User: The binder under discussion is a two-helix minibinder of 86 residues, and the target is the excreted virulence factor EspC (Type VII ESX diderm) from Carbonactinospora thermoautotrophica, possibly one domain of it.
Target sequence: MGMSAGVGDGFHVQPDGLVKVGDELSGLSDQIEKVAEQARAAAEPVAGLGRGWAAVQAFQECAEAWGQHLRGAAERARAAGDRLKLTASKYAAADDLARMTFHRVLRDLGGQARW
Starting binder sequence: SAEEILEELRDEFQDFYEELDEFLDELDEEEDEIKDDDDDDKDDKDKEEKEEKKKPIKKLKFYVKKFKEFFKKLIDAVDELIELVR

Here is the predicted structure of the unmutated complex.
């Protein structure tokens, strides 16, 4: 008998979608870092506007704290993207195992847990 | 989940964006105090002195508005990703 029936089940996992969102999160991390550098460069002229002026000091303190906060945000976005791409490769590996010899997979895993 | 992480990032960027707006409002109030306090000074020297006091405020407002634009771009990027994962 022909085997053609099993192709549709793999599409519920959608590993290509996870990779795409993972890549977009890495792109967001890059954009956050670019904004942090642009903001740092934009804040440099502010120091010359008035050393005793409280508003300048407040903005400079805010910009420095904000720069650190953005670096943390970029790290979180990149880590999330990396985890999604790792999840996608787990699904791709499971799909390859199902195509090779399924009794070997079943014996090895003792009944596949669903994802 | 990815959506929850994106919503947290969006909230953080939005909160800071609003803080920058409050700061701009405060700078607007400082600028307005210069305009309104000394209307009895009518020669060119007094007008020039008023404008010199306003220049740093206007420059600071310009850089704060630039910061806001950067955050708006980040918020827009996050919103686009939220739509992608829904």
């Amino acid at each position: 008998m022909g085997m053609s029936a099993g192709v549709g089940d793999g599409f519920h996992v959608q590993p290509d979608g996870l990779v795409k969102v993972g890549d977009e999160l890495s792109g967001l991390s890059d954009q956050i870092e670019k904004v942090a550098e642009q903001a740092r460069a934009a804040a440099e002229p502010v120091a010359g506007l008035g050393r005793g002026w409280a508003a300048v000091q407040a903005f400079q303190e805010c910009a420095e704290a904000w720069g650190q906060h953005l670096r943390g945000a970029a790290e979180r976005a990149r880590a999330a993207g990396d985890r999604l791409k790792l999840t996608a490769s787990k699904y791709a590996a499971a799909d390859d195992l199902a195509r090779m010899t399924f009794h070997r997979v079943l014996r090895d895993l003792g009944g596949q847990a669903r994802w | 989940s990815a959506e929850e992480i994106l919503e947290e990032l969006r909230d953080e960027f939005q909160d800071f964006y609003e803080e920058l707006d409050e700061f701009l409002d405060e700078l607007d109030e400082e600028e307005d105090e210069i305009k309104d306090d000394d209307d009895d000074d009518k020669d060119d020297k007094d007008k020039e002195e008023k404008e010199e006091k306003k220049k740093p405020i206007k420059k600071l407002k310009f850089y704060v508005k630039k910061f806001k634009e950067f955050f708006k771009k980040l918020i827009d990027a996050v919103d686009e990703l939220i739509e992608l994962v829904r």
Where does the binder sit?

Expert: It lies along the target's helices, over a long greasy strip. One end of the strip has target Pro45, Val46, Leu49, Trp53, Ala55, Val56 and Phe59; the middle has Val35, Ala39, Trp66 and Leu70; the other end has Val21, Leu25, Leu28 and Ala73. Charged and polar groups border it, among them Lys20, Glu24, Gln31, Gln38 and Arg76. The binder answers mostly with Leu, Phe, Ile and Val from both helices. All structures here are models, and every outcome is a computed shift in binding that nobody has measured.

User: The first trial is Leu60Val, on the binder's second helix. What happens?

Expert: It is predicted to be deleterious. Leu60 sits among target Val46, Trp53, Ala55, Val56 and Phe59, and with Val60 the model no longer places the binder reliably. Valine is smaller, so it probably fills this pocket less well. The starting design remains the current lead.

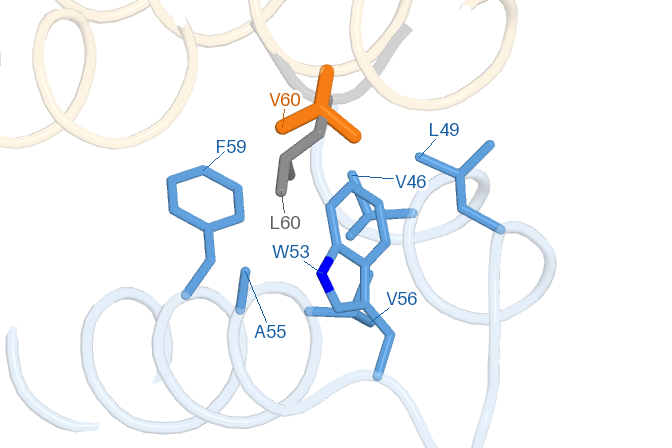
Leu60Val laid onto the earlier pose, with the old side chain gray, the new one orange and target residues including Val46, Trp53 and Phe59 blue. Dashes in these pictures mark polar contacts in a single prediction; some don't hold up in repeat predictions, and the text doesn't count them.

User: Next, Phe23Arg/Glu30Ala, two changes on the first helix?

Expert: This pair is predicted to bind much worse than the current lead. Phe23 rests against target Ala55 and Phe59, while Glu30 only grazes Trp53. Neither contact survives in a dependable model. Arginine puts a positive charge where a greasy ring was, a likely source of harm, but the trial cannot divide the loss between the two changes. The lead stays the same.

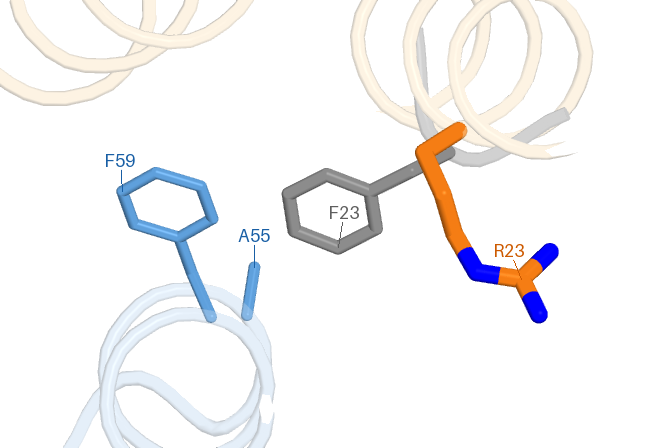
Phe23Arg laid onto the earlier pose, beside target Ala55 and Phe59.

User: What does Tyr63Leu do, on the second helix?

Expert: It is predicted to bind worse. Tyr63 covers target Pro45 and Val46, and the model finds no settled arrangement with Leu63. Leucine is still greasy, so the loss may come from giving up the aromatic ring, the hydroxyl or both. Tyr63 stays in the lead.

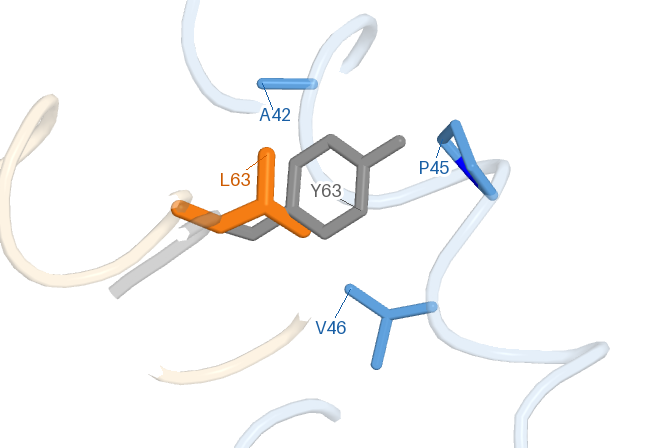
Tyr63Leu laid onto the earlier pose, near target Ala42, Pro45 and Val46.

User: And Lys73Ile, also on the second helix?

Expert: It is predicted to be neutral. Lys73 has only a marginal contact with target Gln31, and Ile73 has the same. With so little contact before or after, swapping a charged side chain for a greasy one probably matters little here. The change is not carried forward.

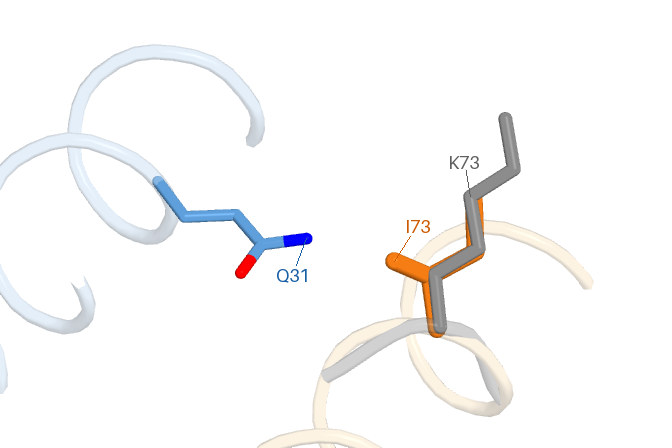
Lys73Ile beside target Gln31.

User: Leu20Phe enlarges a side chain on the first helix. Better or worse?

Expert: Worse, according to the prediction. Leu20 makes only slight contact with target Phe59, yet with Phe20 the whole placement becomes uncertain. The bulkier ring may crowd its surroundings, though so small a contact does not really explain the result. Leu20 is kept.

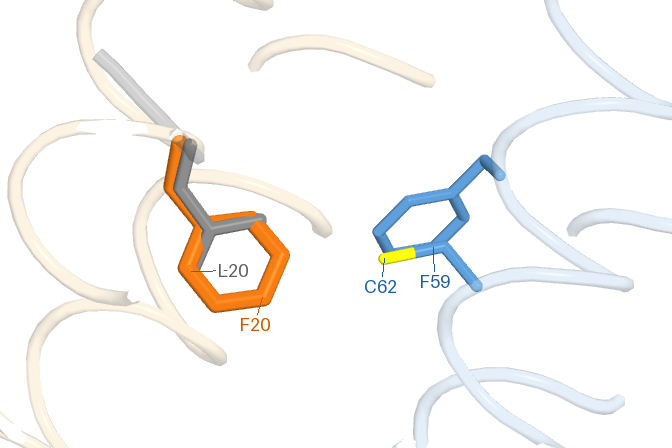
Leu20Phe laid onto the earlier pose, near target Phe59 and Cys62.

User: Phe67Met takes a ring out of the second helix. How does it compare with the current lead?

Expert: The change is predicted to make no real difference. Phe67 touches target Ala39, Phe59, Ala63 and Trp66; Met67 holds on to Ala39 and Trp66 but loses the other two. Methionine is also long and greasy, which may be why it can stand in. The lead keeps Phe67.

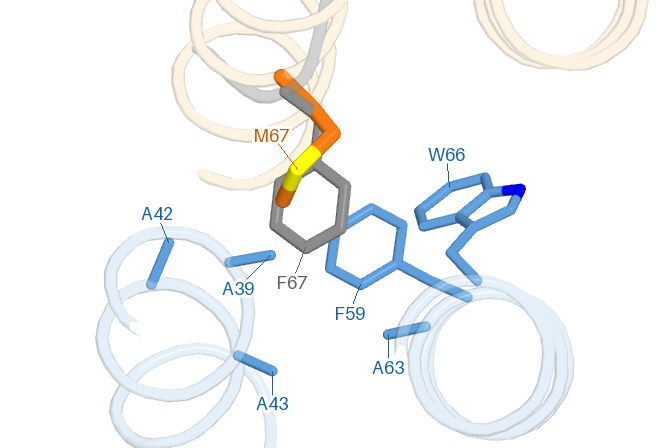
Phe67Met among target residues including Ala39, Phe59 and Trp66.

User: Leu74Ile keeps the same atoms but moves the branch. Does that matter?

Expert: It does: the change is predicted to be deleterious. Leu74 lies against target Gln31, Ile32 and Val35, and those contacts cannot be relied on once Ile74 is in place. Size and greasiness are nearly equal, so side-chain shape is the likelier reason. Leu74 remains.

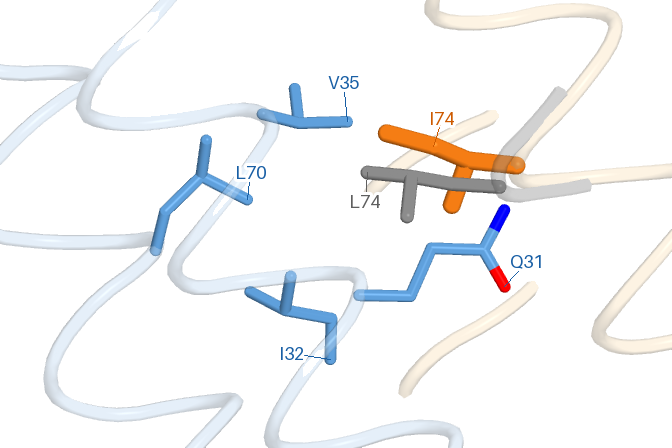
Leu74Ile laid onto the earlier pose, near target Gln31, Ile32, Val35 and Leu70.

User: Now a pair, Ile5Tyr/Phe70Arg, one change on each helix?

Expert: Together they are predicted to bind worse than the current lead. Ile5 touches target Ala80, and Phe70 covers Val35 and Gln38; neither replacement has a trustworthy position. Arginine gives up the greasy ring that lay over Val35, a plausible cost, but this trial alone cannot say which change is responsible. Neither is adopted.

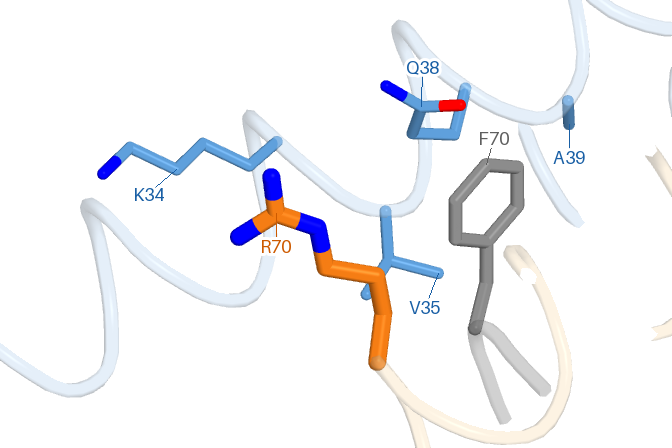
Phe70Arg near target Lys34, Val35, Gln38 and Ala39.

User: What about Leu20Phe/Phe23Tyr?

Expert: This is predicted to be deleterious too. Phe23 loses its dependable contacts with target Ala55 and Phe59, and Leu20 its light touch on Phe59. Phe20 was already predicted to be harmful by itself, so it may account for the result, and whether Tyr23 adds to the damage remains open. The lead is unchanged.

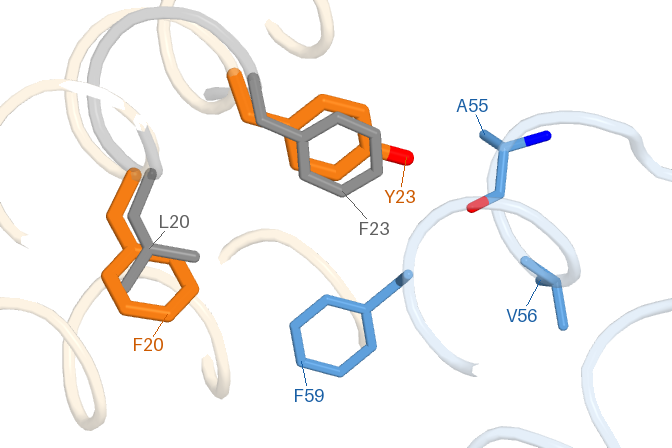
Leu20Phe/Phe23Tyr laid onto the earlier pose, near target Ala55, Val56 and Phe59.

User: Then Ile5Tyr by itself?

Expert: Alone, it is predicted to be neutral. Tyr5 leaves target Ala80 and reaches Leu109 and Gly110 instead. Elsewhere, Glu30 gains Trp53 and Leu84 gains Glu24, while Leu6 loses Leu25, Glu12 loses its salt bridge with Arg76 and Phe13 loses Ala73. The gains and losses may roughly cancel. This also shifts suspicion in the earlier pair toward Arg70, or toward the combination. Ile5 stays.

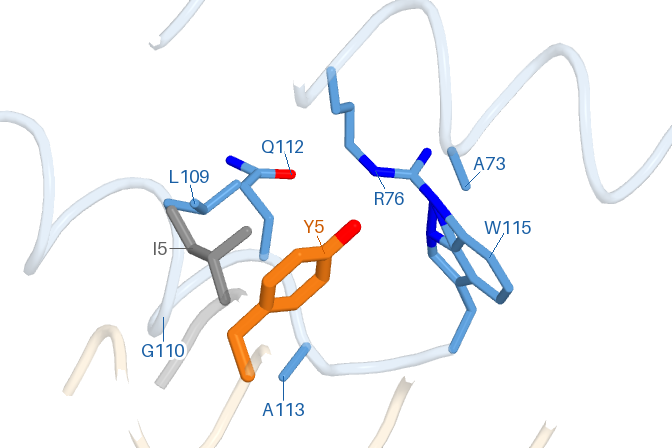
Ile5Tyr near target residues including Arg76, Leu109 and Gly110.

User: Val78Met, near the end of the second helix?

Expert: It is predicted to bind worse. Val78 fits against target Leu28, and Met78 leaves the model without a firm position for the binder. Methionine is longer and more flexible, so it may suit this small contact poorly. Val78 is retained.

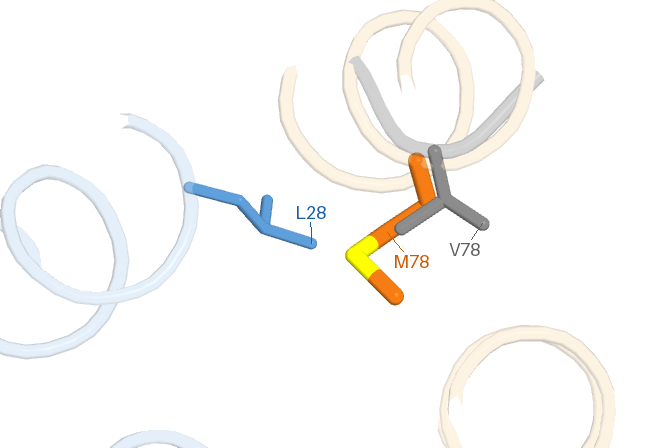
Val78Met laid onto the earlier pose, beside target Leu28.

User: Phe16Tyr/Phe23Val changes two rings on the first helix. What is the result?

Expert: The prediction is again deleterious. Phe16 touches target Cys62 and Trp66, Phe23 touches Ala55 and Phe59, and both sets of contacts become unreliable. Tyr16 brings a polar hydroxyl into a greasy area and Val23 gives up a ring; either could hurt, and they are not tested apart. Both phenylalanines stay.

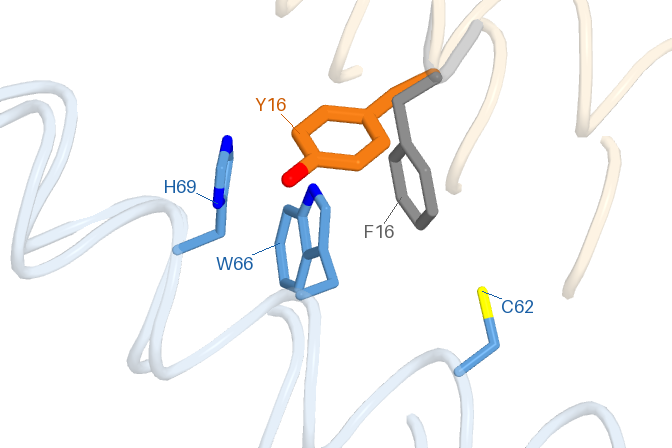
Phe16Tyr laid onto the earlier pose, near target Cys62, Trp66 and His69.

User: Leu84Glu places a charge near the end of the second helix. Does the target accept it?

Expert: Yes, it is predicted to be beneficial. Leu84 had rested on target Val21. Glu84 instead forms a salt bridge with Lys20, although it also sits near Glu24, which has the same negative charge. Glu12 gains a hydrogen bond to His69 as well. The attraction to Lys20 probably outweighs the repulsion from Glu24. Glu84 is carried forward, and the design containing it becomes the current lead.

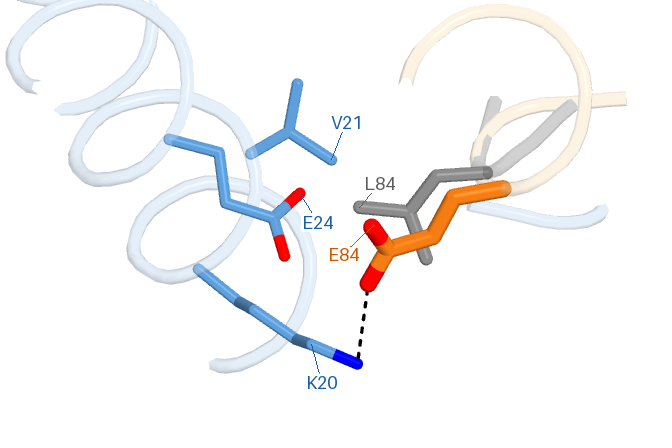
Leu84Glu near target Lys20, Val21 and Glu24.

User: With Glu84 in place, what does Glu30Thr/Leu60Phe do?

Expert: It is predicted to bind much worse than the new lead. There, Glu30 hydrogen-bonds to target Trp53, and Leu60 touches Val46, Leu49, Trp53, Ala55, Val56 and Phe59. Neither new side chain is placed with confidence. Phe60 may be too bulky for a pocket that also did badly with the smaller Val60, but Thr30 could share the blame. Neither change is kept.

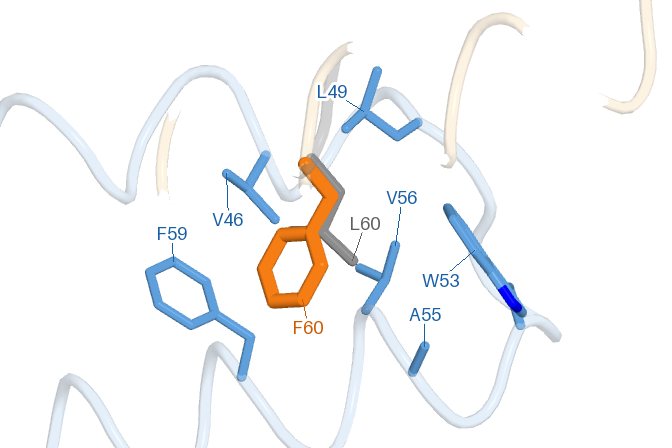
Leu60Phe laid onto the earlier pose, among target residues including Leu49, Trp53 and Phe59.

User: And Ile57Gln/Leu74Asn, both on the second helix?

Expert: The pair is predicted to be strongly deleterious. Ile57 lies on target Trp53 and Leu74 on Gln31, Ile32 and Val35, and both contacts lose their support in the model. Each change puts a polar group in place of a greasy one, probably a poor trade at these surfaces, though their separate shares are unknown. The lead stands.

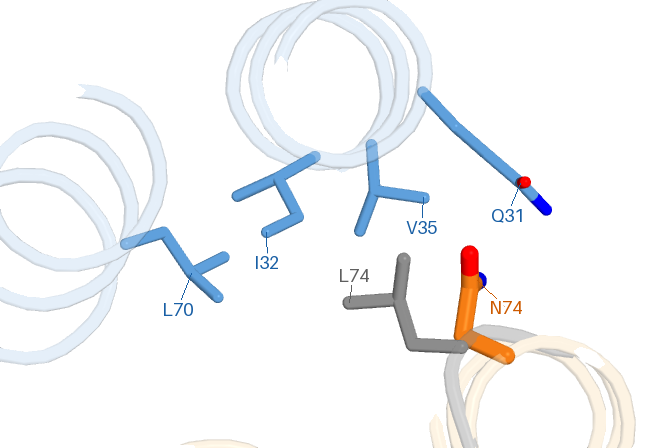
Leu74Asn laid onto the earlier pose, near target Gln31, Ile32, Val35 and Leu70.

User: Lys59Phe/Leu60Ile is the next pair. How does it fare?

Expert: Much worse than the current lead, by prediction. Lys59 runs along target Leu49, and Leu60 fills its usual pocket between Val46 and Phe59; the model is sure of neither replacement. Ile60 is as greasy as leucine but shaped differently, which may matter, while Phe59 in the binder is a second possible cause. Lys59 and Leu60 both remain.

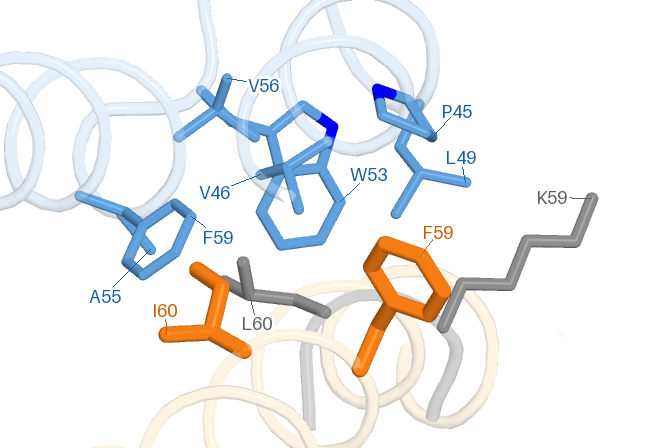
Lys59Phe/Leu60Ile near target residues including Val46, Leu49, Trp53 and Phe59.

User: What about Ala77Thr/Leu81Ile?

Expert: Together these are predicted to be beneficial, by a large margin. Ala77 barely reached target Leu28 and Gln31; Thr77 rests on Leu28 and hydrogen-bonds to Gln31. Ile81 keeps leucine's contacts with Glu24 and Leu28. Elsewhere, Leu20 gains Trp66, Tyr63 gains Ala42 and Lys66 gains a hydrogen bond to Gln38, while Glu12 loses His69, Phe13 loses Ala73 and Leu60 loses Val46. Threonine's added size and polarity plausibly help, but the two changes were never separated. Both are carried forward into a new lead.

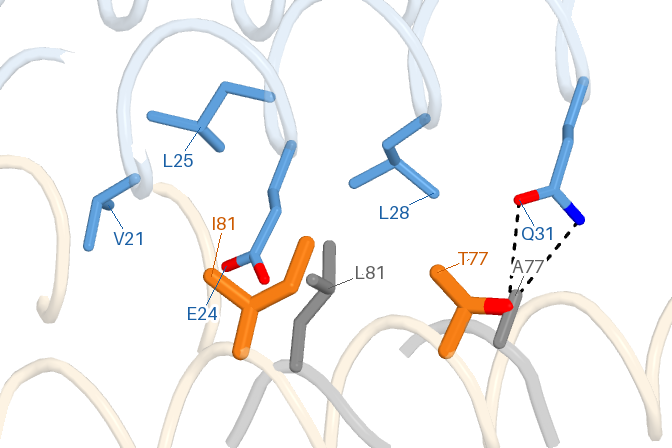
Ala77Thr/Leu81Ile near target residues including Glu24, Leu28 and Gln31.

User: Where does that leave the design?

Expert: That lead is the overall best: the starting design plus Leu84Glu and Ala77Thr/Leu81Ile, predicted to bind far better than the start.
Final binder sequence: SAEEILEELRDEFQDFYEELDEFLDELDEEEDEIKDDDDDDKDDKDKEEKEEKKKPIKKLKFYVKKFKEFFKKLIDTVDEIIEEVR

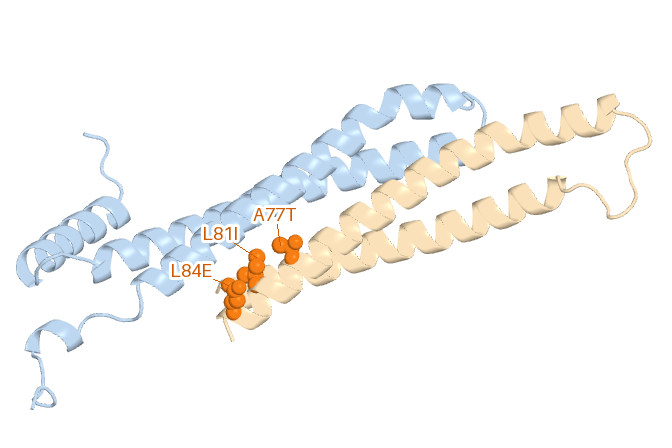
The whole final complex, with the target pale blue, the binder pale orange and the changed side chains as orange spheres.

User: So what does this target want from a binder?

Expert: The predictions favor a closely fitted greasy core with polar groups at its border.

On the second helix, they favor Leu60 in the pocket around target Trp53 and Phe59: Val alone is worse, and Phe and Ile both fail, though only in pairs. Leu74 is favored against Ile32 and Val35, since even Ile does worse. Tyr63 and Val78 also look better left alone. Position 67 is more tolerant, accepting Phe or Met.

On the first helix, keep Leu20 rather than Phe. Phe23 is probably best kept too, since Arg, Tyr and Val all appear in losing pairs, but none was tested alone. Position 5 takes Ile or Tyr, and position 73 Lys or Ile, with little predicted effect.

Toward the end of the second helix, an acid at position 84 is favored near target Lys20. Its benefit may not rest on that bridge alone, because the final model no longer shows it and still has Glu84 close to Glu24. Thr77 with Ile81 is favored as a pair beside Leu28 and Gln31.

What to avoid is polar or charged replacements in the greasy core, as at positions 23, 57, 70 and 74, though all of these were tried in pairs. Also avoid assuming that one greasy side chain can replace another: here, shape seems to count as much as greasiness.